# Mutating an antibody Fv against an Actinomyces DUF6881 protein

The starting design was an antibody Fv modelled against a DUF6881 domain-containing protein from Actinomyces. All structures and binding effects described here were computed, not measured in a laboratory.

Target sequence: MSQYILSDWRSDDPENPFIVFVQIDSERYLERIINVFRDGRVEIESLWEEDPINISPPVPELQFINDQDEFTACYTTASLFETTWKEATDTRRLSPTSVNNLMQTLHNPDQGSGSA

Starting design: VH: QVQLVESGGGVVRPGRSLRLSCAASGFAFSDFNINWVRQAPGKGLEWVAYIRPSSRRKYYRDSVKGRFTISRDDSKNTLYLQMNSLRTEDTAVYYCARFQNWPGTDPSEEDQGSVWGLGTTVTVSS VL: DIVMTQSPLSLSVTPGEPASISCRSSQSLLYIFALYMLDWYLQKPGHSPQLLIYLASDRASGVPDRFSGSGSGTEYTLKISRVEAEDVGVYYCMQDVTKPITFGQGTKLEIK

Structure prediction before any mutation:
């Protein structure tokens, strides 16, 4: 089954995304990437097509990512990823509401557990 | 310690086959993707193929697709390269290699580094 | 395929002097989480390649600190602050951000 990693990249360089949201396979290889920039632009990539020779190393473990001062990362849900992917694909942007939701999820990962 | 040892090279005529082996020791072979890289005489390095640990997904350079098959036997800690329909341009030293993983792949392992064998020579000549 | 272009292809260096080798890629080697997937190898005469630098700037275990790597995006540099006789060989850059994995054409370093 796929896993989903949401991360905050606290870079000052506007050419770098500040949110990096990825889907990985059971061996931790990238399948889809959403890069979100501070002005709301997104860049997306799908690495599923035609078993492409496109990604070599598996994605680092969550601890390695979080050990870097400029990153905060968490696992999250397929539902959040698919919703974000659809908005990014449809518009090439994320709304401020969508961005705020990602940031709240990332910095408060427990908060959605009571939504039955 | 951590070691990769290639074997199976030789001199063959075009159109023939060879099977290369790469024996691994000193590390958890089943956790790593492993590569074949070749170097023709007097030339640079050229990646040939690699195989992922669990899914056994295989990737090849275009010039060898359909002719070469990479495989692994994790119970024997051994990587293989079956080379069919050999051509003179396949003449090279063949290395098996584990490339450097970064610390996030398996933080409990002490040895995450690059490992190359000494190579095995394949000569394809008429 | 990502094309890796090294410069120079050959250099002769007096022992104790610095050396610098550049590697340019046809597209960015940025992977994810600020990782630039550029490795440097040295192949000494008669030996298999040995890793010097990975992730553009991290020294591999046992590599002397006179070796340093830098760069990002499409331009990368290997520097040797003080060349020694044991540094003779061919230097290769390698990208591992996408398959096929590709190497630069090599830089032969000789002692004057």
């Amino acid at each position: 089954m796929s896993q989903y990693i949401l991360s905050d990249w606290r870079s000052d360089d506007p050419e770098n995304p500040f949110i990096v949201f990825v889907q990985i396979d059971s061996e931790r290889y990238l399948e889809r990437i959403i890069n979100v920039f501070r002005d709301g632009r997104v860049e997306i990539e799908s690495l599923w097509e035609e078993d492409p020779i496109n990604i070599s190393p598996p994605v680092p473990e969550l601890q390695f990512i979080n050990d870097q001062d400029e990153f905060t990362a968490c696992y999250t849900t397929a539902s959040l990823f698919e919703t974000t992917w659809k908005e990014a694909t449809d518009t090439r942007r994320l709304s401020p509401t969508s961005v705020n939701n990602l940031m709240q999820t990332l910095h408060n990962p427990d908060q959605g557990s009571g939504s039955a | 310690q951590v070691q990769l040892v290639e074997s199976g090279g030789g001199v063959v005529r075009p159109g023939r086959s060879l099977r290369l082996s790469c024996a691994a020791s000193g590390f958890a072979f089943s956790d790593f993707n492993i590569n074949w890289v070749r170097q023709a005489p007097g030339k640079g390095l050229e990646w040939v193929a690699y195989i992922r640990p669990s899914s056994r997904r295989k990737y090849y350079r275009d010039s060898v697709k359909g002719r070469f098959t990479i495989s692994r036997d994790d119970s024997k800690n051994t990587l293989y390269l079956q080379m069919n329909s050999l051509r003179t341009e396949d003449t090279a030293v063949y290395y098996c290699a584990r490339f450097q993983n970064w610390p996030g792949t398996d933080p409990s392992e002490e040895d995450q580094g690059s490992v190359w064998g000494l190579g095995t020579t394949v000569t394809v000549s008429s | 395929d990502i094309v890796m272009t090294q410069s120079p292809l050959s250099l002769s260096v007096t022992p104790g002097e610095p050396a610098s080798i550049s590697c340019r890629s046809s597209q960015s080697l940025l992977y994810i989480f600020a990782l630039y997937m550029l490795d440097w190898y040295l192949q000494k005469p008669g030996h298999s390649p040995q890793l010097l630098i990975y992730l553009a700037s991290d020294r591999a275990s046992g590599v002397p600190d006179r070796f340093s790597g830098s760069g990002s995006g499409t331009e990368y540099t290997l520097k040797i602050s003080r060349v020694e006789a044991e540094d003779v060989g061919v230097y290769y850059c390698m990208q591992d951000v996408t398959k096929p994995i590709t190497f630069g054409q090599g830089t032969k370093l000789e002692i004057k």

Antibody residues carry H: (heavy) or L: (light), and target residues have no prefix. Numbering is sequential along each chain.

Light-chain loop CDR-L1 lay across a hydrophobic surface including Leu30, Pro57, Val59, Pro60, Ile65 and Phe71. CDR-H3 touched Pro60 and Phe64 alongside it, while CDR-H2 met a polar patch of Asp25, Glu27 and Tyr29. Each variant was compared with its parent, the best design up to that point.

## 1. H:threonine 105 to serine, L:tyrosine 31 to tryptophan

H:Thr105 had no stable contact, while L:Tyr31 touched Leu30 and Pro57 and hydrogen-bonded to the latter's backbone. The pair helped predicted binding and became the parent.

L:Trp31 rested against Leu30 and Ser56, and L:Lys99 gained a backbone hydrogen bond with Pro52. The broader ring may have repaid the lost hydroxyl bond, though neither mutation was tested alone.

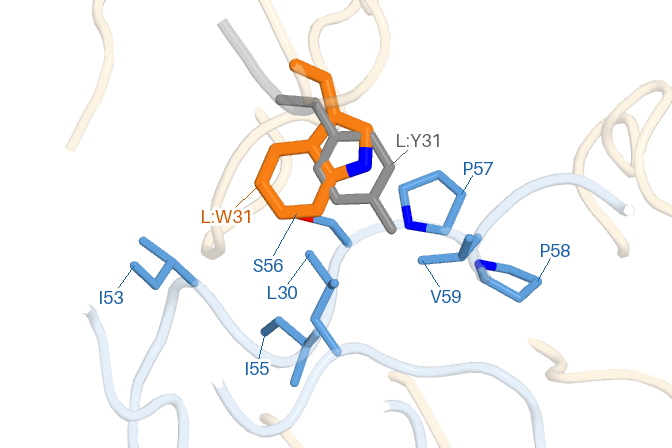
L:tyrosine 31 (gray) to tryptophan (orange), with target residues including Leu30, Ser56 and Pro57 in blue. Dashes in these pictures mark polar contacts in a single prediction; the discussion ignores those that don't recur across predictions.

## 2. H:glycine 104 to serine, L:phenylalanine 33 to tyrosine

H:Gly104 had no lasting partner, and L:Phe33 sat among Val59, Pro60, Ile65 and Phe71. These mutations seemed favorable to modelled binding and were carried forward.

L:Tyr33 kept the same neighbors and H:Ser104 found none, so the contacts did not explain the gain.

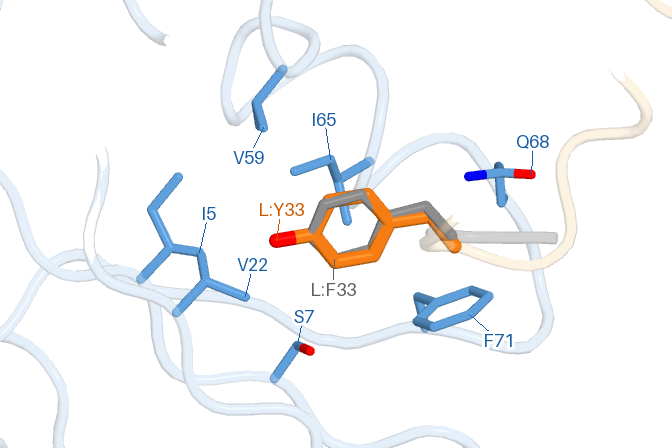
L:phenylalanine 33 to tyrosine, near Val59, Ile65 and Phe71.

## 3. H:tyrosine 50 to leucine, H:tyrosine 59 to proline, L:alanine 34 to valine

H:Tyr50 hydrogen-bonded to Tyr29 and the Ile55 backbone, H:Tyr59 touched Ile55, and L:Ala34 met Trp9 and Phe71. With these mutations, predicted affinity was lower, and the parent stayed.

L:Val34 kept both neighbors, but the two heavy-chain positions lost their partners and H:Ser55 released Glu27. Removing the tyrosines probably loosened this side of the interface.

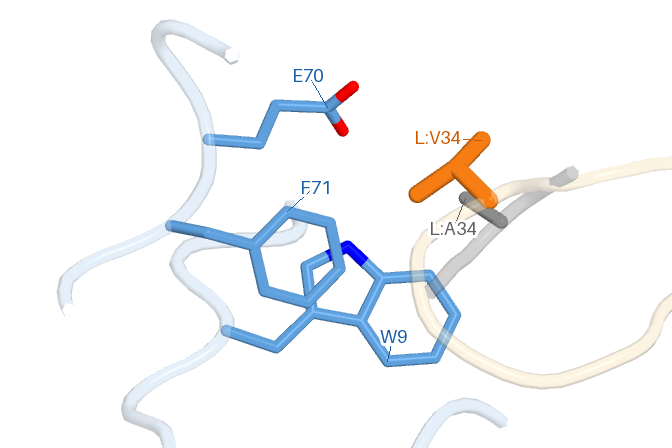
L:alanine 34 to valine, beside Trp9, Glu70 and Phe71.

## 4. H:tryptophan 102 to isoleucine, L:tryptophan 31 to phenylalanine

H:Trp102 touched Pro60 and Phe64 and hydrogen-bonded to the Pro58 backbone. L:Trp31 spanned Leu30, Ser56, Pro57, Val59 and Pro60. Taken together, the mutations appeared neutral for predicted binding and were not kept.

H:Ile102 lost the hydrogen bond but retained the packing, and L:Phe31 covered much the same stretch. Preserving hydrophobic coverage apparently sufficed.

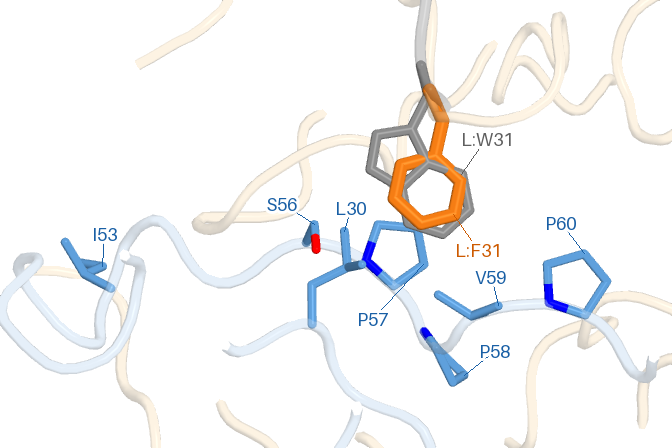
L:tryptophan 31 to phenylalanine, with Leu30 and Ser56 through Pro60.

## 5. H:tyrosine 59 to isoleucine, L:isoleucine 32 to threonine

H:Tyr59 leaned on Ile55, and L:Ile32 on Val20 and Leu30. The pair hurt computed binding and was dropped.

H:Ile59 reached Pro52 and Ile55, but L:Thr32 only grazed Val20 and Ile33, and H:Arg52 lost its salt bridge to Glu27. The smaller, polar threonine may have suited its aliphatic surroundings poorly.

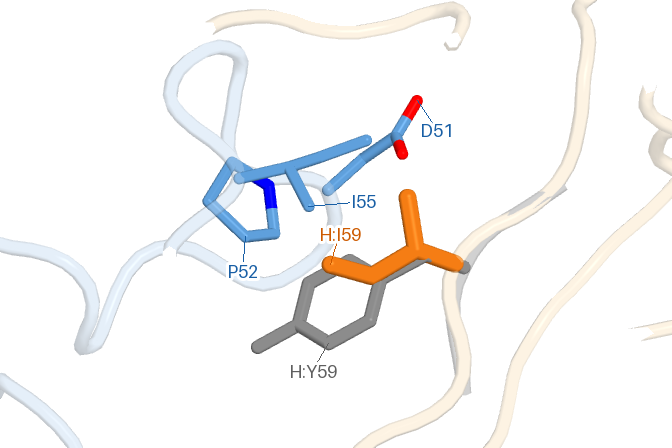
H:tyrosine 59 to isoleucine near Pro52 and Ile55, with the parent overlaid on the new pose.

## 6. H:tryptophan 102 to alanine, L:tyrosine 33 to asparagine, L:aspartate 96 to asparagine

H:Trp102 engaged Pro58, Pro60 and Phe64, L:Tyr33 occupied its hydrophobic site, and L:Asp96 touched Pro57. The combination seemed unfavorable to predicted binding, so the parent remained.

H:Ala102 held only Pro60, while L:Asn96 stayed on Pro57. L:Asn33 hydrogen-bonded to Ser7 but retained only Ile65 of its old neighbors. Losing two large rings, along with both H:Arg52 salt bridges, likely outweighed the new polar contacts.

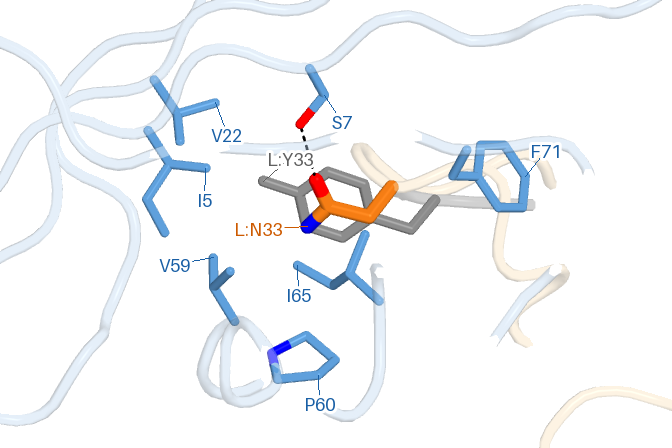
L:tyrosine 33 to asparagine, with Ser7, Ile65 and Phe71.

## 7. H:tyrosine 59 to isoleucine, L:tyrosine 33 to phenylalanine, L:alanine 34 to histidine

H:Tyr59 contacted Ile55, L:Tyr33 the cluster around Ile65, and L:Ala34 Trp9 and Phe71. Once the mutations were in place, expected affinity was about unchanged, and the parent was retained.

H:Ile59 met Pro52, L:Phe33 kept most of the packing, and L:His34 added a hydrogen bond to Glu70. Tolerance of H:Ile59 here suggested that L:Thr32 had been the liability in variant 5.

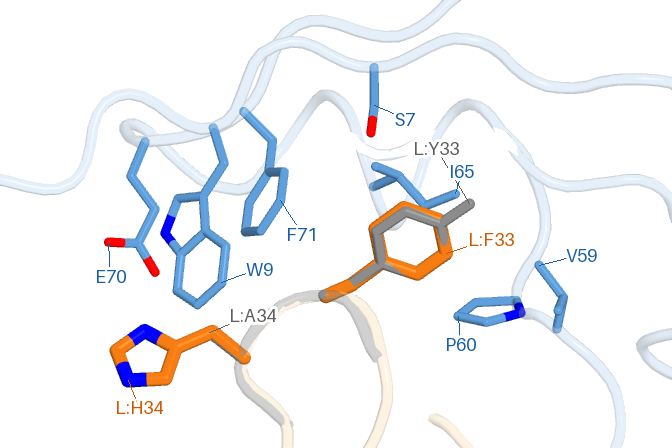
L:tyrosine 33 to phenylalanine and L:alanine 34 to histidine, near Trp9, Ile65, Glu70 and Phe71.

## 8. H:arginine 52 to glycine, H:tyrosine 59 to glycine, L:threonine 98 to histidine

H:Arg52 formed salt bridges with Asp25 and Glu27 and lay against Tyr29. H:Tyr59 touched Ile55, and L:Thr98 touched Pro52. As a group, the mutations appeared to disfavor modelled binding and were discarded.

H:Gly52 and L:His98 had no stable partners, H:Gly59 merely brushed Ile53, and H:Ser54 and H:Ser55 lost backbone bonds to Glu27. The glycines removed charge pairing and packing, and may have made CDR-H2 too flexible.

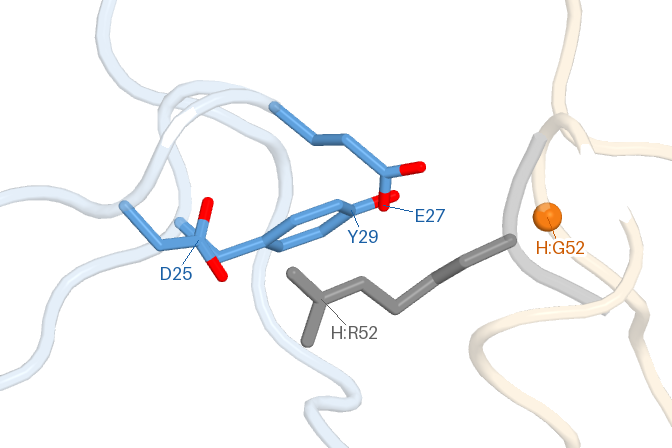
H:arginine 52 to glycine, opposite Asp25, Glu27 and Tyr29.

## 9. H:proline 53 to alanine, H:arginine 57 to lysine, H:proline 103 to leucine

H:Pro53 touched Glu27, H:Arg57 formed a salt bridge with Glu49, and H:Pro103 met Phe64. The trio helped predicted binding and became the parent.

The pose shifted. H:Leu103 packed against Pro58 and Pro60 and made a backbone-to-backbone hydrogen bond with Glu61, while H:Ser105 reached Phe64 and Asp67. H:Ala53 only skimmed Glu27, and H:Lys57 disengaged. Unlike proline, leucine has a backbone NH to donate, which may have helped seat CDR-H3.

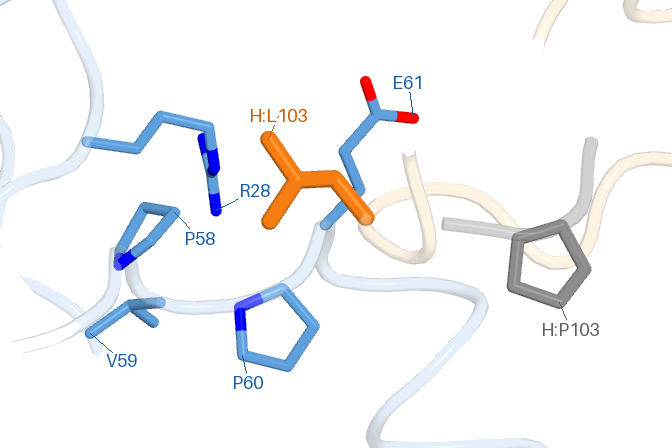
H:proline 103 to leucine near Pro58, Pro60 and Glu61, with the parent overlaid on the new pose.

## 10. H:asparagine 101 to valine, L:isoleucine 32 to leucine, L:aspartate 96 to serine

H:Asn101 lacked a stable contact, L:Ile32 touched Val20, and L:Asp96 grazed Pro57. The mutations seemed inconsequential for predicted binding and were left behind.

L:Leu32 switched to Ile33, while the other two positions gained nothing. Leucine plausibly preserved the nonpolar character that threonine had lacked.

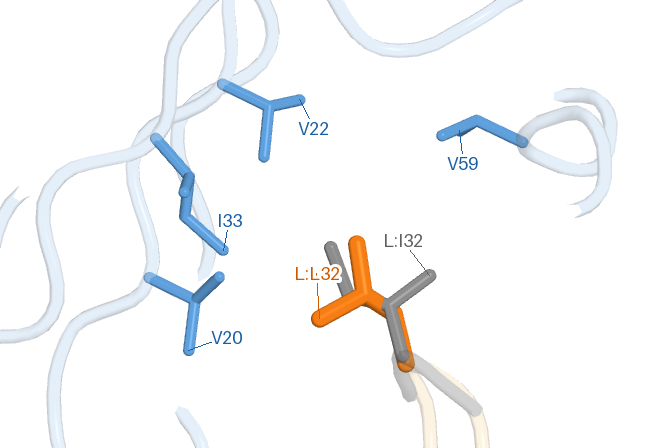
L:isoleucine 32 to leucine, among Val20, Val22 and Ile33.

## 11. L:tryptophan 31 to isoleucine, L:tyrosine 33 to leucine

L:Trp31 covered Leu30, Ser56 and Pro57 and hydrogen-bonded to the Pro58 backbone. L:Tyr33 held its hydrophobic cluster and a backbone hydrogen bond to Gln68. With both replaced, predicted affinity was far lower, and the parent stood.

The complex could not be placed reliably, leaving new contacts unknown. Branched side chains probably could not replace both broad rings at once.

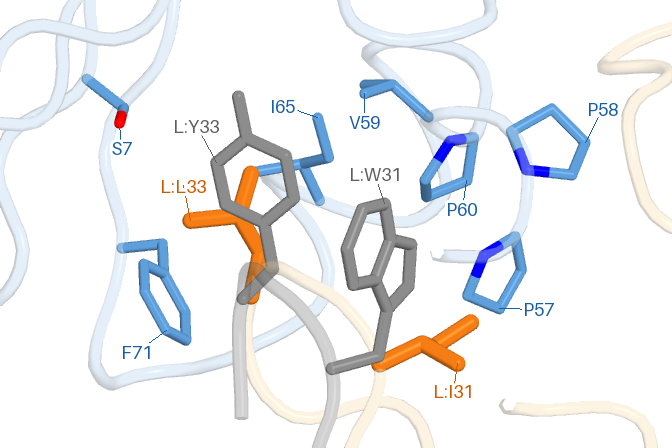
L:tryptophan 31 to isoleucine and L:tyrosine 33 to leucine, with Pro57, Pro60 and Phe71.

## 12. H:asparagine 33 to proline, L:alanine 34 to serine

H:Asn33 hydrogen-bonded to Tyr29, and L:Ala34 touched Phe71. Together, the mutations appeared neutral for computed binding and were not adopted.

H:Pro33 scarcely reached Tyr29, but H:Tyr50 gained a hydrogen bond to it. L:Ser34 kept Phe71 and bonded to Glu70, so gains and losses may have balanced.

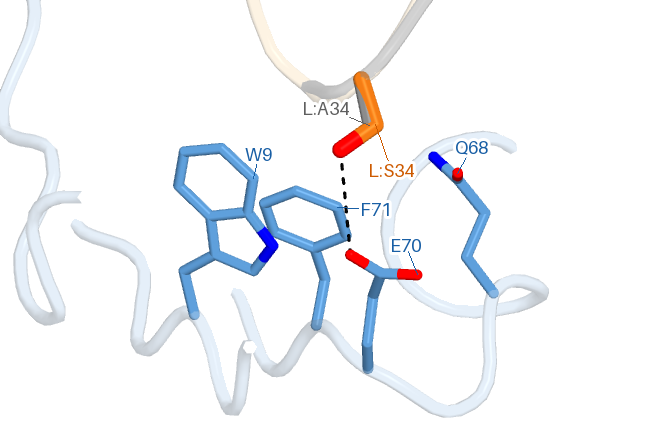
L:alanine 34 to serine, beside Glu70 and Phe71.

## 13. H:aspartate 106 to threonine, L:aspartate 96 to serine

H:Asp106 lightly touched Gln63, as L:Asp96 did Pro57. The pair hurt predicted binding and was set aside.

H:Thr106 had no lasting contact, L:Ser96 still grazed Pro57, and L:Lys99 lost its backbone bond with Ile55. L:Ser96 had been tolerated in variant 10, casting suspicion on H:Thr106, but the contacts offered no clear explanation.

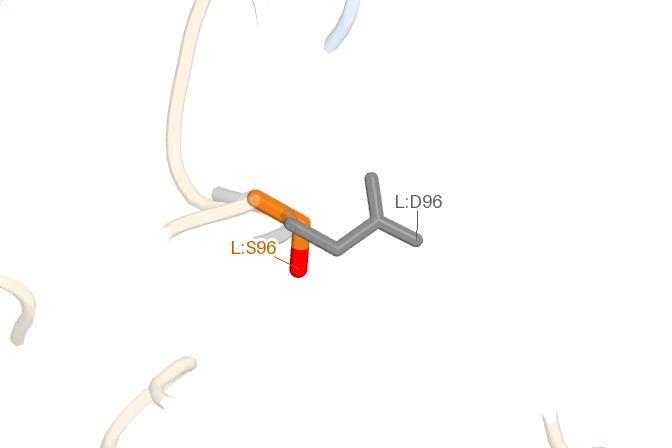
L:aspartate 96 to serine, with no target residue near enough to draw.

## 14. L:valine 97 to leucine, L:threonine 98 to glutamine

L:Val97 skirted Ile55, Ser56 and Pro57, and L:Thr98 brushed Ile55. The mutations seemed to matter little for modelled binding, and the parent stayed.

L:Leu97 settled against Pro57 and L:Gln98 remained marginal, while L:Lys99 lost its Ile55 backbone bond. The added packing perhaps offset that loss.

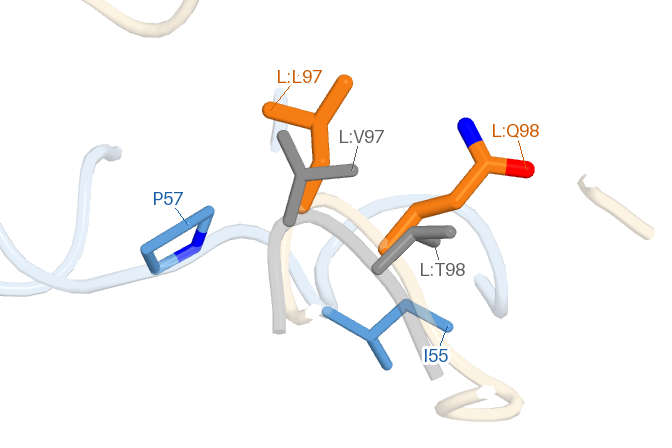
L:valine 97 to leucine and L:threonine 98 to glutamine, near Ile55 and Pro57.

## 15. L:tyrosine 33 to aspartate, L:valine 97 to isoleucine

L:Tyr33 contacted Val59, Pro60, Ile65, Gln68 and Phe71, while L:Val97 skimmed Ile55 through Pro57. Once both were mutated, expected affinity was far lower, and the variant was rejected.

L:Ile97 touched Pro57, but L:Asp33 lost Val59 and Pro60, and CDR-H3 lost hydrogen bonds to Glu61 and Asp67. Placing a carboxylate among hydrophobic residues was the likely cost.

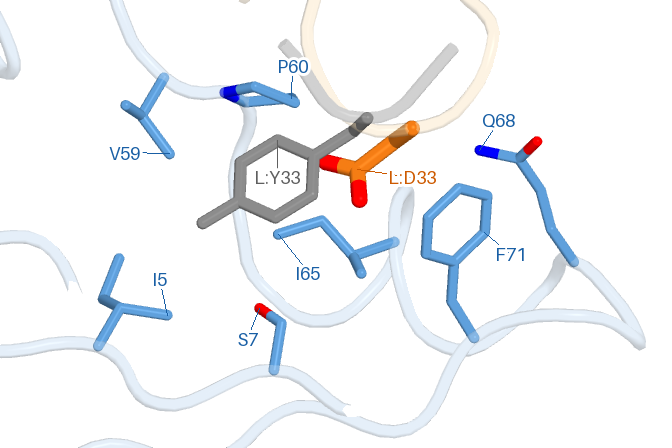
L:tyrosine 33 to aspartate, with Val59, Pro60, Ile65 and Phe71.

## The resulting design and the target's preferences

Variant 9 was the overall best, with predicted binding far better than the start. It carried the seven mutations of variants 1, 2 and 9.

Final design: VH: QVQLVESGGGVVRPGRSLRLSCAASGFAFSDFNINWVRQAPGKGLEWVAYIRASSRKKYYRDSVKGRFTISRDDSKNTLYLQMNSLRTEDTAVYYCARFQNWLSSDPSEEDQGSVWGLGTTVTVSS VL: DIVMTQSPLSLSVTPGEPASISCRSSQSLLWIYALYMLDWYLQKPGHSPQLLIYLASDRASGVPDRFSGSGSGTEYTLKISRVEAEDVGVYYCMQDVTKPITFGQGTKLEIK

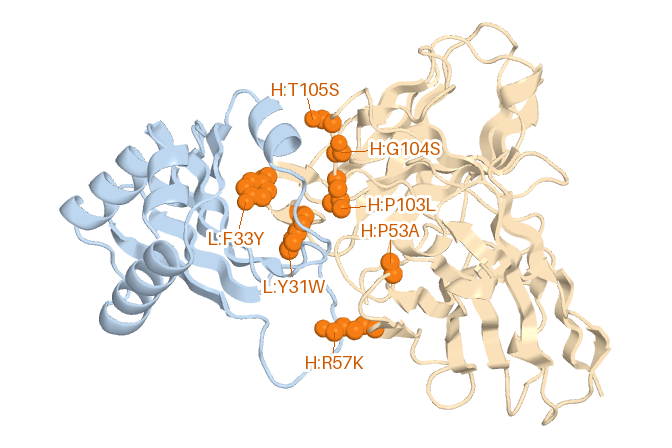
The final complex, with the target pale blue, the binder pale orange and the mutated side chains as orange spheres.

The predictions favored aromatic rings at L:31 and L:33, covering the target's proline-rich stretch and the hydrophobic site around Ile65 and Phe71. An aliphatic residue suited L:32, while L:34 tolerated alanine, serine or histidine. In CDR-H3, they favored hydrophobic bulk at H:102 and a loop with H:Leu103, H:Ser104 and H:Ser105 hydrogen-bonding to Glu61 and Asp67. On the polar side, the best design kept H:Arg52, H:Ser54 and H:Ser55 against Glu27.

The predictions disfavored small polar or charged residues at L:33, losing both CDR-L1 rings, and stripping the large side chains from CDR-H2. Because every variant combined mutations, these preferences for individual positions remain inferences.